# VH and VL contacts on a replication initiator A N-terminal domain

## The starting interface

The target was the N-terminal domain of a replication initiator A protein from Eubacteriales. The binder was an antibody Fv, a paired VH and VL. Every structure and every binding effect described here was computed from models of the complex, and none was measured. Residues are numbered sequentially along each chain.

Target: MFTFFRLPKCLVNNVYFAELSADAKLLYAFFLDRVSLSIKNGWIDDKGRVFIYYSVKRVCKDLNCGTQKACKLLDELEKAGVLERKRQGPGKPNKLYLKKVF

Starting design: VH: EVQLVESGGGLVQPGGSLRLSCVASGLTFDSPLMSWVRQAPGKGLEWVSAILLDLDITYYSDSVKGRFTISRDSSMNTLYLQMDSLRVEDTAVYFCARPGLHKGDGGLRPRGLGDYWGQGTLVTVSS VL: QSVVTQPPSVSAAPGQKVTISCSGGSFFSDDDIVSWYQQLPGTAPKLLIYDSNKRPSGIPDRFSGSKSGTSATLDITGLQTGDEADYYCGTLGDSGFSEVFGGGTKLTVL

This is the structural model for those sequences.
Amino acid sequence: MFTFFRLPKCLVNNVYFAELSADAKLLYAFFLDRVSLSIKNGWIDDKGRVFIYYSVKRVCKDLNCGTQKACKLLDELEKAGVLERKRQGPGKPNKLYLKKVF
Amino acid sequence: EVQLVESGGGLVQPGGSLRLSCVASGLTFDSPLMSWVRQAPGKGLEWVSAILLDLDITYYSDSVKGRFTISRDSSMNTLYLQMDSLRVEDTAVYFCARPGLHKGDGGLRPRGLGDYWGQGTLVTVSS
Amino acid sequence: QSVVTQPPSVSAAPGQKVTISCSGGSFFSDDDIVSWYQQLPGTAPKLLIYDSNKRPSGIPDRFSGSKSGTSATLDITGLQTGDEADYYCGTLGDSGFSEVFGGGTKLTVL
Repeated sequence: MFTFFRLPKCLVNNVYFAELSADAKLLYAFFLDRVSLSIKNGWIDDKGRVFIYYSVKRVCKDLNCGTQKACKLLDELEKAGVLERKRQGPGKPNKLYLKKVF
Repeated sequence: EVQLVESGGGLVQPGGSLRLSCVASGLTFDSPLMSWVRQAPGKGLEWVSAILLDLDITYYSDSVKGRFTISRDSSMNTLYLQMDSLRVEDTAVYFCARPGLHKGDGGLRPRGLGDYWGQGTLVTVSS
Repeated sequence: QSVVTQPPSVSAAPGQKVTISCSGGSFFSDDDIVSWYQQLPGTAPKLLIYDSNKRPSGIPDRFSGSKSGTSATLDITGLQTGDEADYYCGTLGDSGFSEVFGGGTKLTVL
């Protein structure tokens, strides 16, 4: 039995995203898959935006990488304008908002 | 006040196509979810398709996957359902629906599938 | 066949109480949330109960919902002839973007 992640083709085919690493594109697909749970989990903010929780530790585990690389990948996605991170204060996980790719 | 108005239903032969529209008024598209739900004559409610408006992520029931396409035009506050390769069993009244939101522990959650429903548009697929 | 089961019909006299059940077997877990919809003849469905036991504004308190384990109920007290309708329970699917509806219950007020 196969399961799948959905990767938007424009992340691969559009020159705007040419500087995103392959691992950053894969991470976006992991985040997109997690969005599927946000409605059921009640992860909608007071402006009606859907968010996810996804720790740096989880990035390290899922991509089999170190913390420096995980943080770099998150920075790549944010710099490209497809991810926004919002802090919630001490001891609370950041809210991650995916942004629409073209 | 939120209003949803469906249009585009009609009589079509099997294998044909129709495009349904749902126009929203009195609401910005702040709620992240809109859906199509159908009801065959004398039958119960069946979810058909949904879209997450922020990301344009689409979902389909198995009964329509590959034949129907949900989309939207945010500049017109309009949701669409393109129905191709129609079958007799697709005969139904088609409703669009949009949930409101309520406070939960960690954020907001939808109030079912539809605080707001249109009055429906009838699609009849027959020879 | 629907994975969410409701009795096909119930009836009671005006002023009385009726209970409509909704059971999902493996599809309902303790964490799942149930909604109830009322559909008057010839009209669109109307949200009656959300979050398993909460009423939208404008829904009288003689409508109440509850959930225990894999089963949910809608209670209607003080029945009125205007309550004669089809009633559907529903729960969000695994992705949170779908709704799985029960088969519906026709309420007749005699």

In the starting model, the binder sat over a target helix that includes L32, V35, S36, I39 and K40, the loop that follows it (N41 to F51), and the end of the chain around L98 to K100. This surface mixes greasy patches with basic residues.

VH supplied most of the contacts. In CDR-H1, P32 lay against target I44 and V50. In CDR-H2, L52 touched V50, L55 covered L98 and K99, I57 met L32, and D56 formed a salt bridge with K100. The CDR-H3 residues L101, L108, R109 and P110 ran along I39, G42 and I44, and the L108 backbone was hydrogen-bonded to the backbones of G42 and I44. VL closed the other side: D32 formed a salt bridge with K40, L92 rested on K40, and F97 reached V35 and I39. One feature looked unfavorable: VH R72 lay near K100, which carries the same charge.

Each variant below was compared with the parent, meaning the best design at that point.

## CDR-H2 and CDR-H1 around target V50

The first variant carried VH L52Y. In CDR-H2, L52 made a purely greasy contact with target V50. Once the L52Y variant was adopted, the binder was predicted to bind the target more tightly, and it became the parent. Y52 touched V35 as well as V50, and its side chain hydrogen-bonded to the V50 backbone. An aromatic ring with a polar hydroxyl probably suited a site that offers both a greasy surface and an exposed backbone.

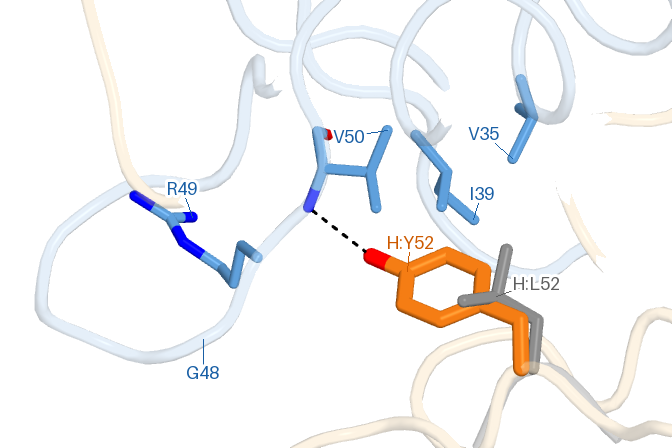
Close-up of VH L52Y, with the old side chain in gray, the new one in orange, and target residues V35, I39, G48, R49 and V50 in blue. These views use one predicted model apiece and draw its polar contacts as dashes; some don't hold up in repeat predictions, and the text doesn't count them.

The next variant carried VH P32L. In the parent, P32 of CDR-H1 rested on target G48. Set against the parent, P32L was predicted to be far worse, so the parent stayed. L32 still covered G48 and also reached R49, while VH Y59 lost its contact with S36. The direct contacts therefore do not explain the drop; leucine lacks the rigidity of proline, which may have mattered for the loop.

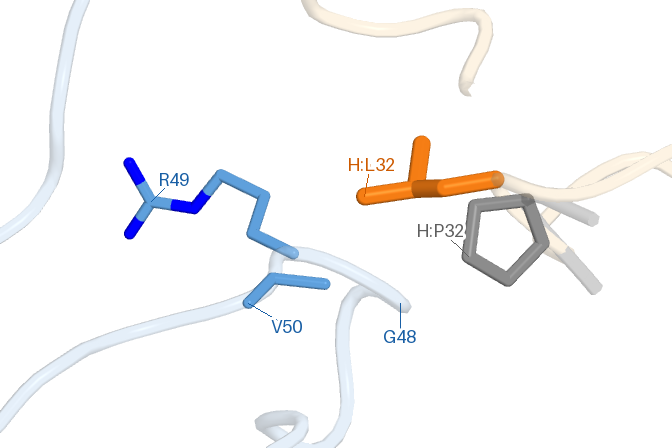
Close-up of VH P32L beside target residues G48, R49 and V50.

VH D54Q followed, also in CDR-H2. D54 came only marginally close to target R49 and L98. The mutation was predicted to make the binder bind the target worse, and it was not kept. Q54 lay against R49, and its side chain hydrogen-bonded to the backbones of V50 and L98. However, Y52 lost its own hydrogen bond to V50, and L33 and I57 lost contacts with I39 and V35. Glutamine is also neutral, so giving up a negative charge near R49 may have contributed.

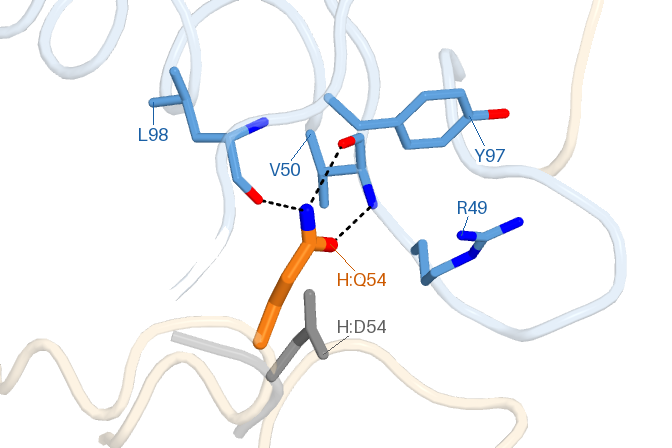
Close-up of VH D54Q beside target residues R49, V50, Y97 and L98.

## CDR-H3 glycines and the CDR-L3 tip

VH G106A added a single methyl group in CDR-H3, where G106 skirted target G42, W43 and F51. Once the G106A variant was adopted, the binder was predicted to bind the target much as before, and the parent was retained. A106 made similarly light contacts, now extending to Y53 and K95. The backbone hydrogen bond to G42 passed from L108 to G107. So small a side chain was probably easy to accommodate.

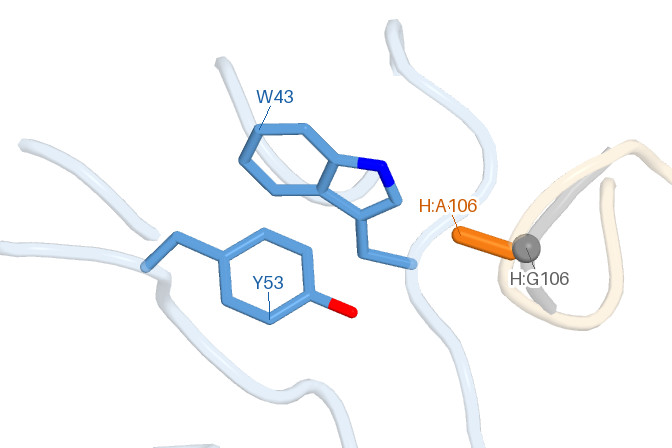
Close-up of VH G106A beside target residues W43 and Y53.

VL G96R placed a long, charged side chain in CDR-L3, where G96 had only slight contact with target S36, I39 and K40. Set against the parent, G96R was predicted to be far worse, and it was dropped. R96 kept no more than a light touch on S36, and the neighboring S95 lost its backbone hydrogen bond to that residue. Arginine is bulky and shares the positive charge of nearby K40, so it was probably a poor match here.

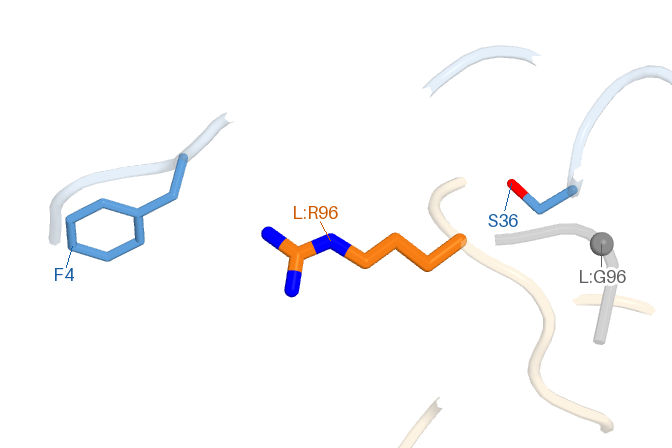
Close-up of VL G96R, with the old binder laid onto the new pose, beside target residues F4 and S36.

VH G107T changed the next CDR-H3 glycine, which lay close to target G42 and I44 without firm contact. The mutation was predicted to make the binder bind the target far worse, and the parent was unchanged. T107 did gain contacts: its side chain hydrogen-bonded to the G42 backbone and touched F51. L108, however, lost its backbone hydrogen bond with G42 and shifted toward D46. The added bulk may have disturbed how the loop sat.

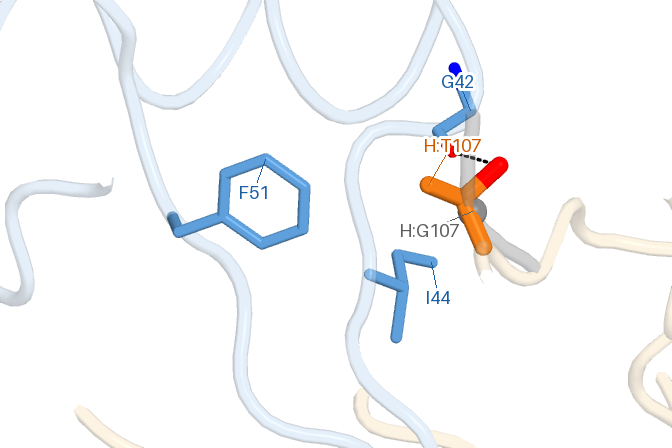
Close-up of VH G107T beside target residues G42, I44 and F51.

VL S95G removed the side chain from a CDR-L3 residue whose backbone hydrogen-bonded to target S36. Once the S95G variant was adopted, the binder was predicted to bind the target far more loosely, and it was not carried forward. The backbone hydrogen bond survived, but VH Y59 lost S36 and VL F97 lost I39. Glycine is more flexible than serine, so a less ordered loop is one possible cause.

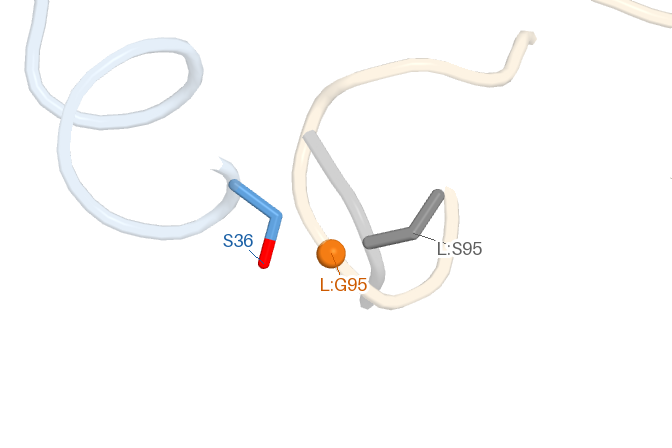
Close-up of VL S95G beside target residue S36.

## CDR-H1 proline and the CDR-H2 tip

VH P32A returned to the proline that rested on target G48. Set against the parent, P32A was predicted to be far worse, and P32 remained. A32 made no steady contact with the target. Alanine is smaller than proline and less rigid. Since the larger leucine had also done badly here, proline's restraint on the loop may matter as much as its contact.

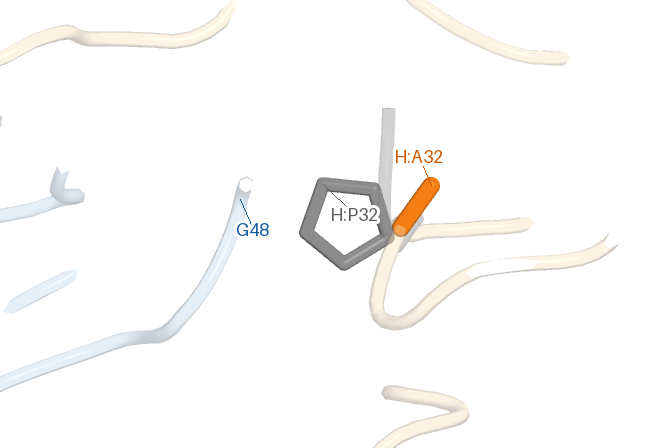
Close-up of VH P32A beside target residue G48.

VH L55F put an aromatic ring at the tip of CDR-H2, where L55 covered target L98, K99 and K100. The mutation was predicted to make the binder bind the target far worse, and the parent stood. The variant's placement was too uncertain for its contacts to be read. Phenylalanine is larger than leucine and may simply not have fitted.

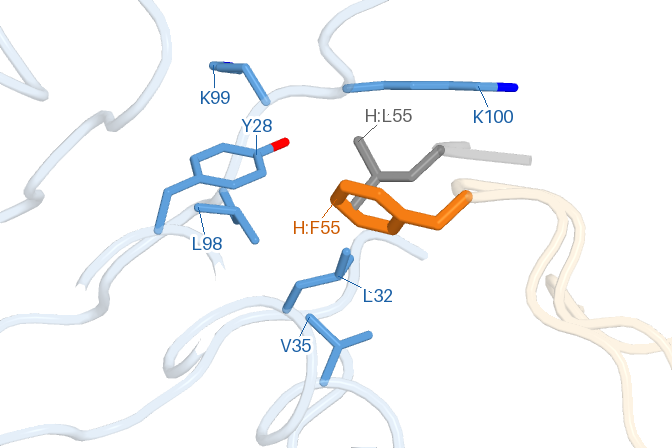
Close-up of VH L55F beside target residues Y28, L32, V35, L98, K99 and K100.

## CDR-L3 position 97 and the CDR-H3 arginine

VL F97L shortened a greasy CDR-L3 side chain that lay against target S36 and I39. Once the F97L variant was adopted, the binder was predicted to bind the target more tightly, and it became the new parent. L97 held on to I39 but lost S36, so the contacts alone do not account for the gain. The smaller aliphatic side chain may have been less crowded against the helix.

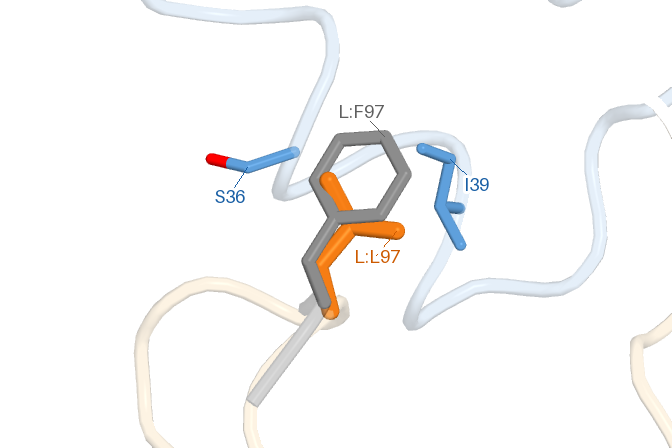
Close-up of VL F97L beside target residues S36 and I39.

VH R109K exchanged one basic residue for another in CDR-H3. The R109 side chain hydrogen-bonded to the backbones of target K40 and N41 and also lay over G42. Set against the parent, R109K was predicted to be equivalent, and the parent was kept. K109 retained only the G42 contact. Those hydrogen bonds may therefore add little, or the positive charge common to both residues may be enough.

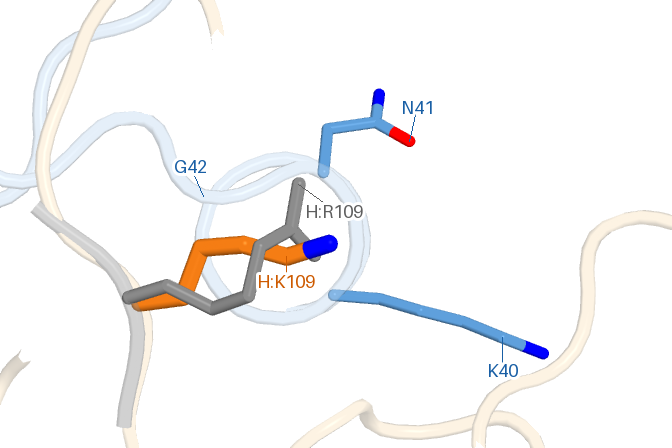
Close-up of VH R109K beside target residues K40, N41 and G42.

## VH position 52 over target V35 and V50

Three variants replaced Y52, which touched target V35 and V50 and hydrogen-bonded through its side chain to the V50 backbone. The first, Y52F, removed only the hydroxyl. The mutation was predicted to make the binder bind the target far worse, and Y52 stayed. F52 covered V35, I39 and V50, and P32, L55 and D56 each gained a contact, but the hydrogen bond to V50 was gone. The missing hydroxyl is the likeliest cause, although R109 also lost its hydrogen bond to K40.

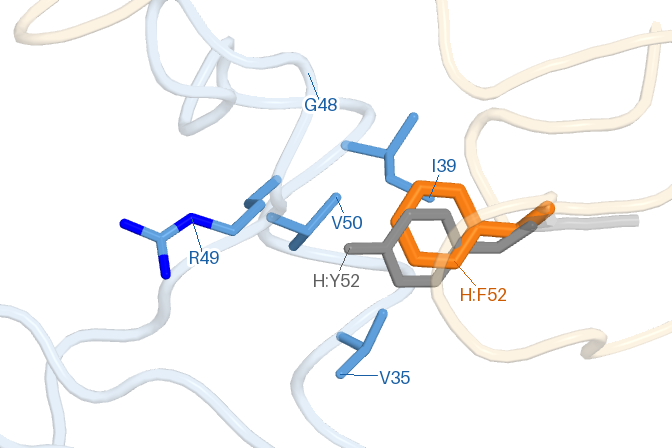
Close-up of VH Y52F beside target residues V35, I39, G48, R49 and V50.

The second, Y52D, put a short, charged side chain at the same place. Once the Y52D variant was adopted, the binder was predicted to bind the target far more loosely, and the parent was unaltered. No reliable placement emerged, so its contacts cannot be interpreted. Aspartate has no greasy surface to offer V35 and V50, which may be why.

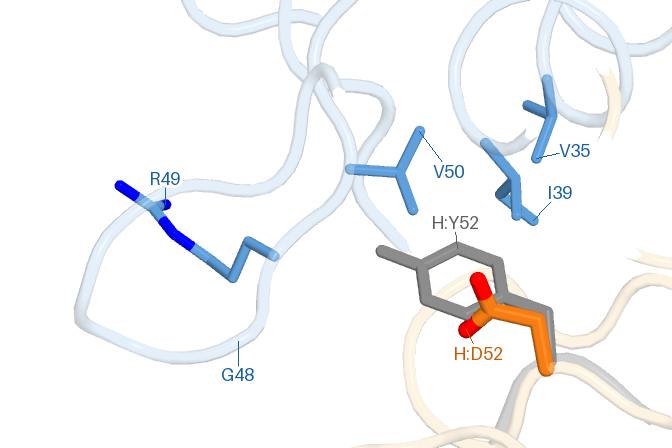
Close-up of VH Y52D, with the variant laid onto the earlier design's pose, beside target residues V35, I39, G48, R49 and V50.

The third, Y52Q, introduced a polar but uncharged side chain. Set against the parent, Y52Q was predicted to be far worse, and it too was set aside. Q52 touched I39 and V50 but made no hydrogen bond to the V50 backbone. D54 formed one instead, while T58 lost its backbone hydrogen bond to R6. Glutamine lacks an aromatic ring, which probably made it a weaker partner for this greasy patch.

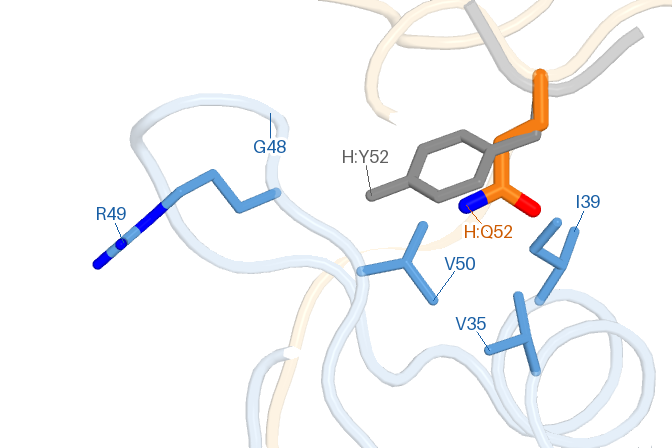
Close-up of VH Y52Q beside target residues V35, I39, G48, R49 and V50.

## CDR-H3 leucine and CDR-H2 position 57

VH L108I kept the side chain greasy but changed its shape. L108 lay against target I44 and D45, with backbone hydrogen bonds to G42 and I44. The mutation was predicted to make the binder bind the target far worse, and L108 was retained. I108 preserved both hydrogen bonds and the I44 contact, exchanging D45 for D46. R109 lost its hydrogen bond to K40, but R109K had lost it too at no predicted cost. The contacts leave the size of the drop unexplained; isoleucine's branching close to the backbone may have fitted less well.

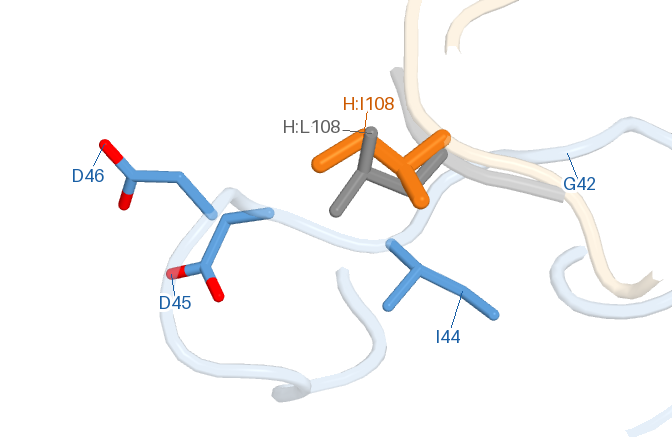
Close-up of VH L108I beside target residues G42, I44, D45 and D46.

VH I57L made the opposite exchange in CDR-H2, where I57 met target L32 and V35. Once the I57L variant was adopted, the binder was predicted to bind the target more tightly, and it replaced the parent. L57 kept both contacts and added R6, while D56 lay against K100 and VL L97 regained S36. Leucine's different branching probably let it reach slightly more of the surface.

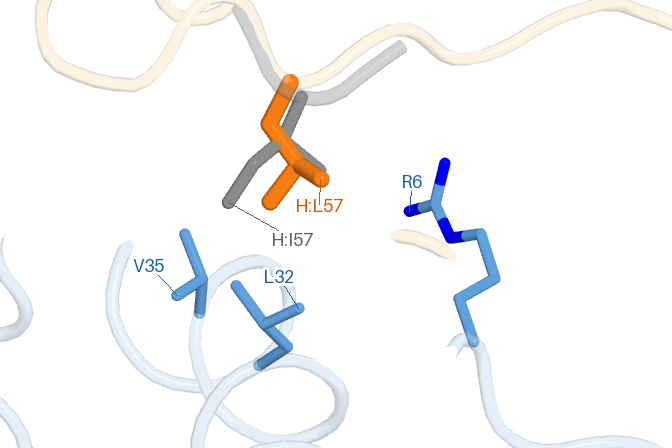
Close-up of VH I57L beside target residues R6, L32 and V35.

## The final complex

The best design overall combined VH L52Y, VH I57L and VL F97L. It was predicted to bind far better than the starting design, and its modelled interface was confident.

Final design: VH: EVQLVESGGGLVQPGGSLRLSCVASGLTFDSPLMSWVRQAPGKGLEWVSAIYLDLDLTYYSDSVKGRFTISRDSSMNTLYLQMDSLRVEDTAVYFCARPGLHKGDGGLRPRGLGDYWGQGTLVTVSS VL: QSVVTQPPSVSAAPGQKVTISCSGGSFFSDDDIVSWYQQLPGTAPKLLIYDSNKRPSGIPDRFSGSKSGTSATLDITGLQTGDEADYYCGTLGDSGLSEVFGGGTKLTVL

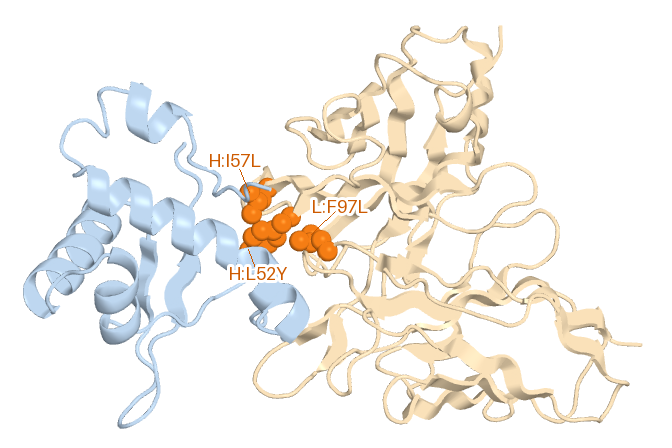
The whole final complex, with the target in pale blue, the binder in pale orange, and the side chains that differ from the start shown as orange spheres.

## What this target wants from a binder

The predictions favor a greasy CDR-H2 with one well-placed polar group. At VH 52, tyrosine was preferred over leucine, phenylalanine, glutamine and aspartate, which points to a need for both a ring against V35 and V50 and a hydroxyl for the V50 backbone. Leucine was favored at VH 57, over L32 and V35, and at VH 55, over L98 and the neighboring lysines, where phenylalanine fared far worse. Aspartate was preferred to glutamine at VH 54, near R49.

Shape appeared to matter at the loops. Proline was favored at VH 32 over both a larger and a smaller residue, and leucine at VH 108 over isoleucine. VH 107 is best left as glycine on the evidence of threonine alone, whereas VH 106 tolerated alanine. VH 109 accepted either arginine or lysine.

In CDR-L3, the predictions favor leucine over phenylalanine at VL 97, against I39, and serine over glycine at VL 95. They advise against arginine at VL 96, close to K40.

The salt bridges from VL D32 to K40 and from VH D56 to K100 persisted in the final model and suit a basic surface, but neither residue was varied, so their importance remains an inference.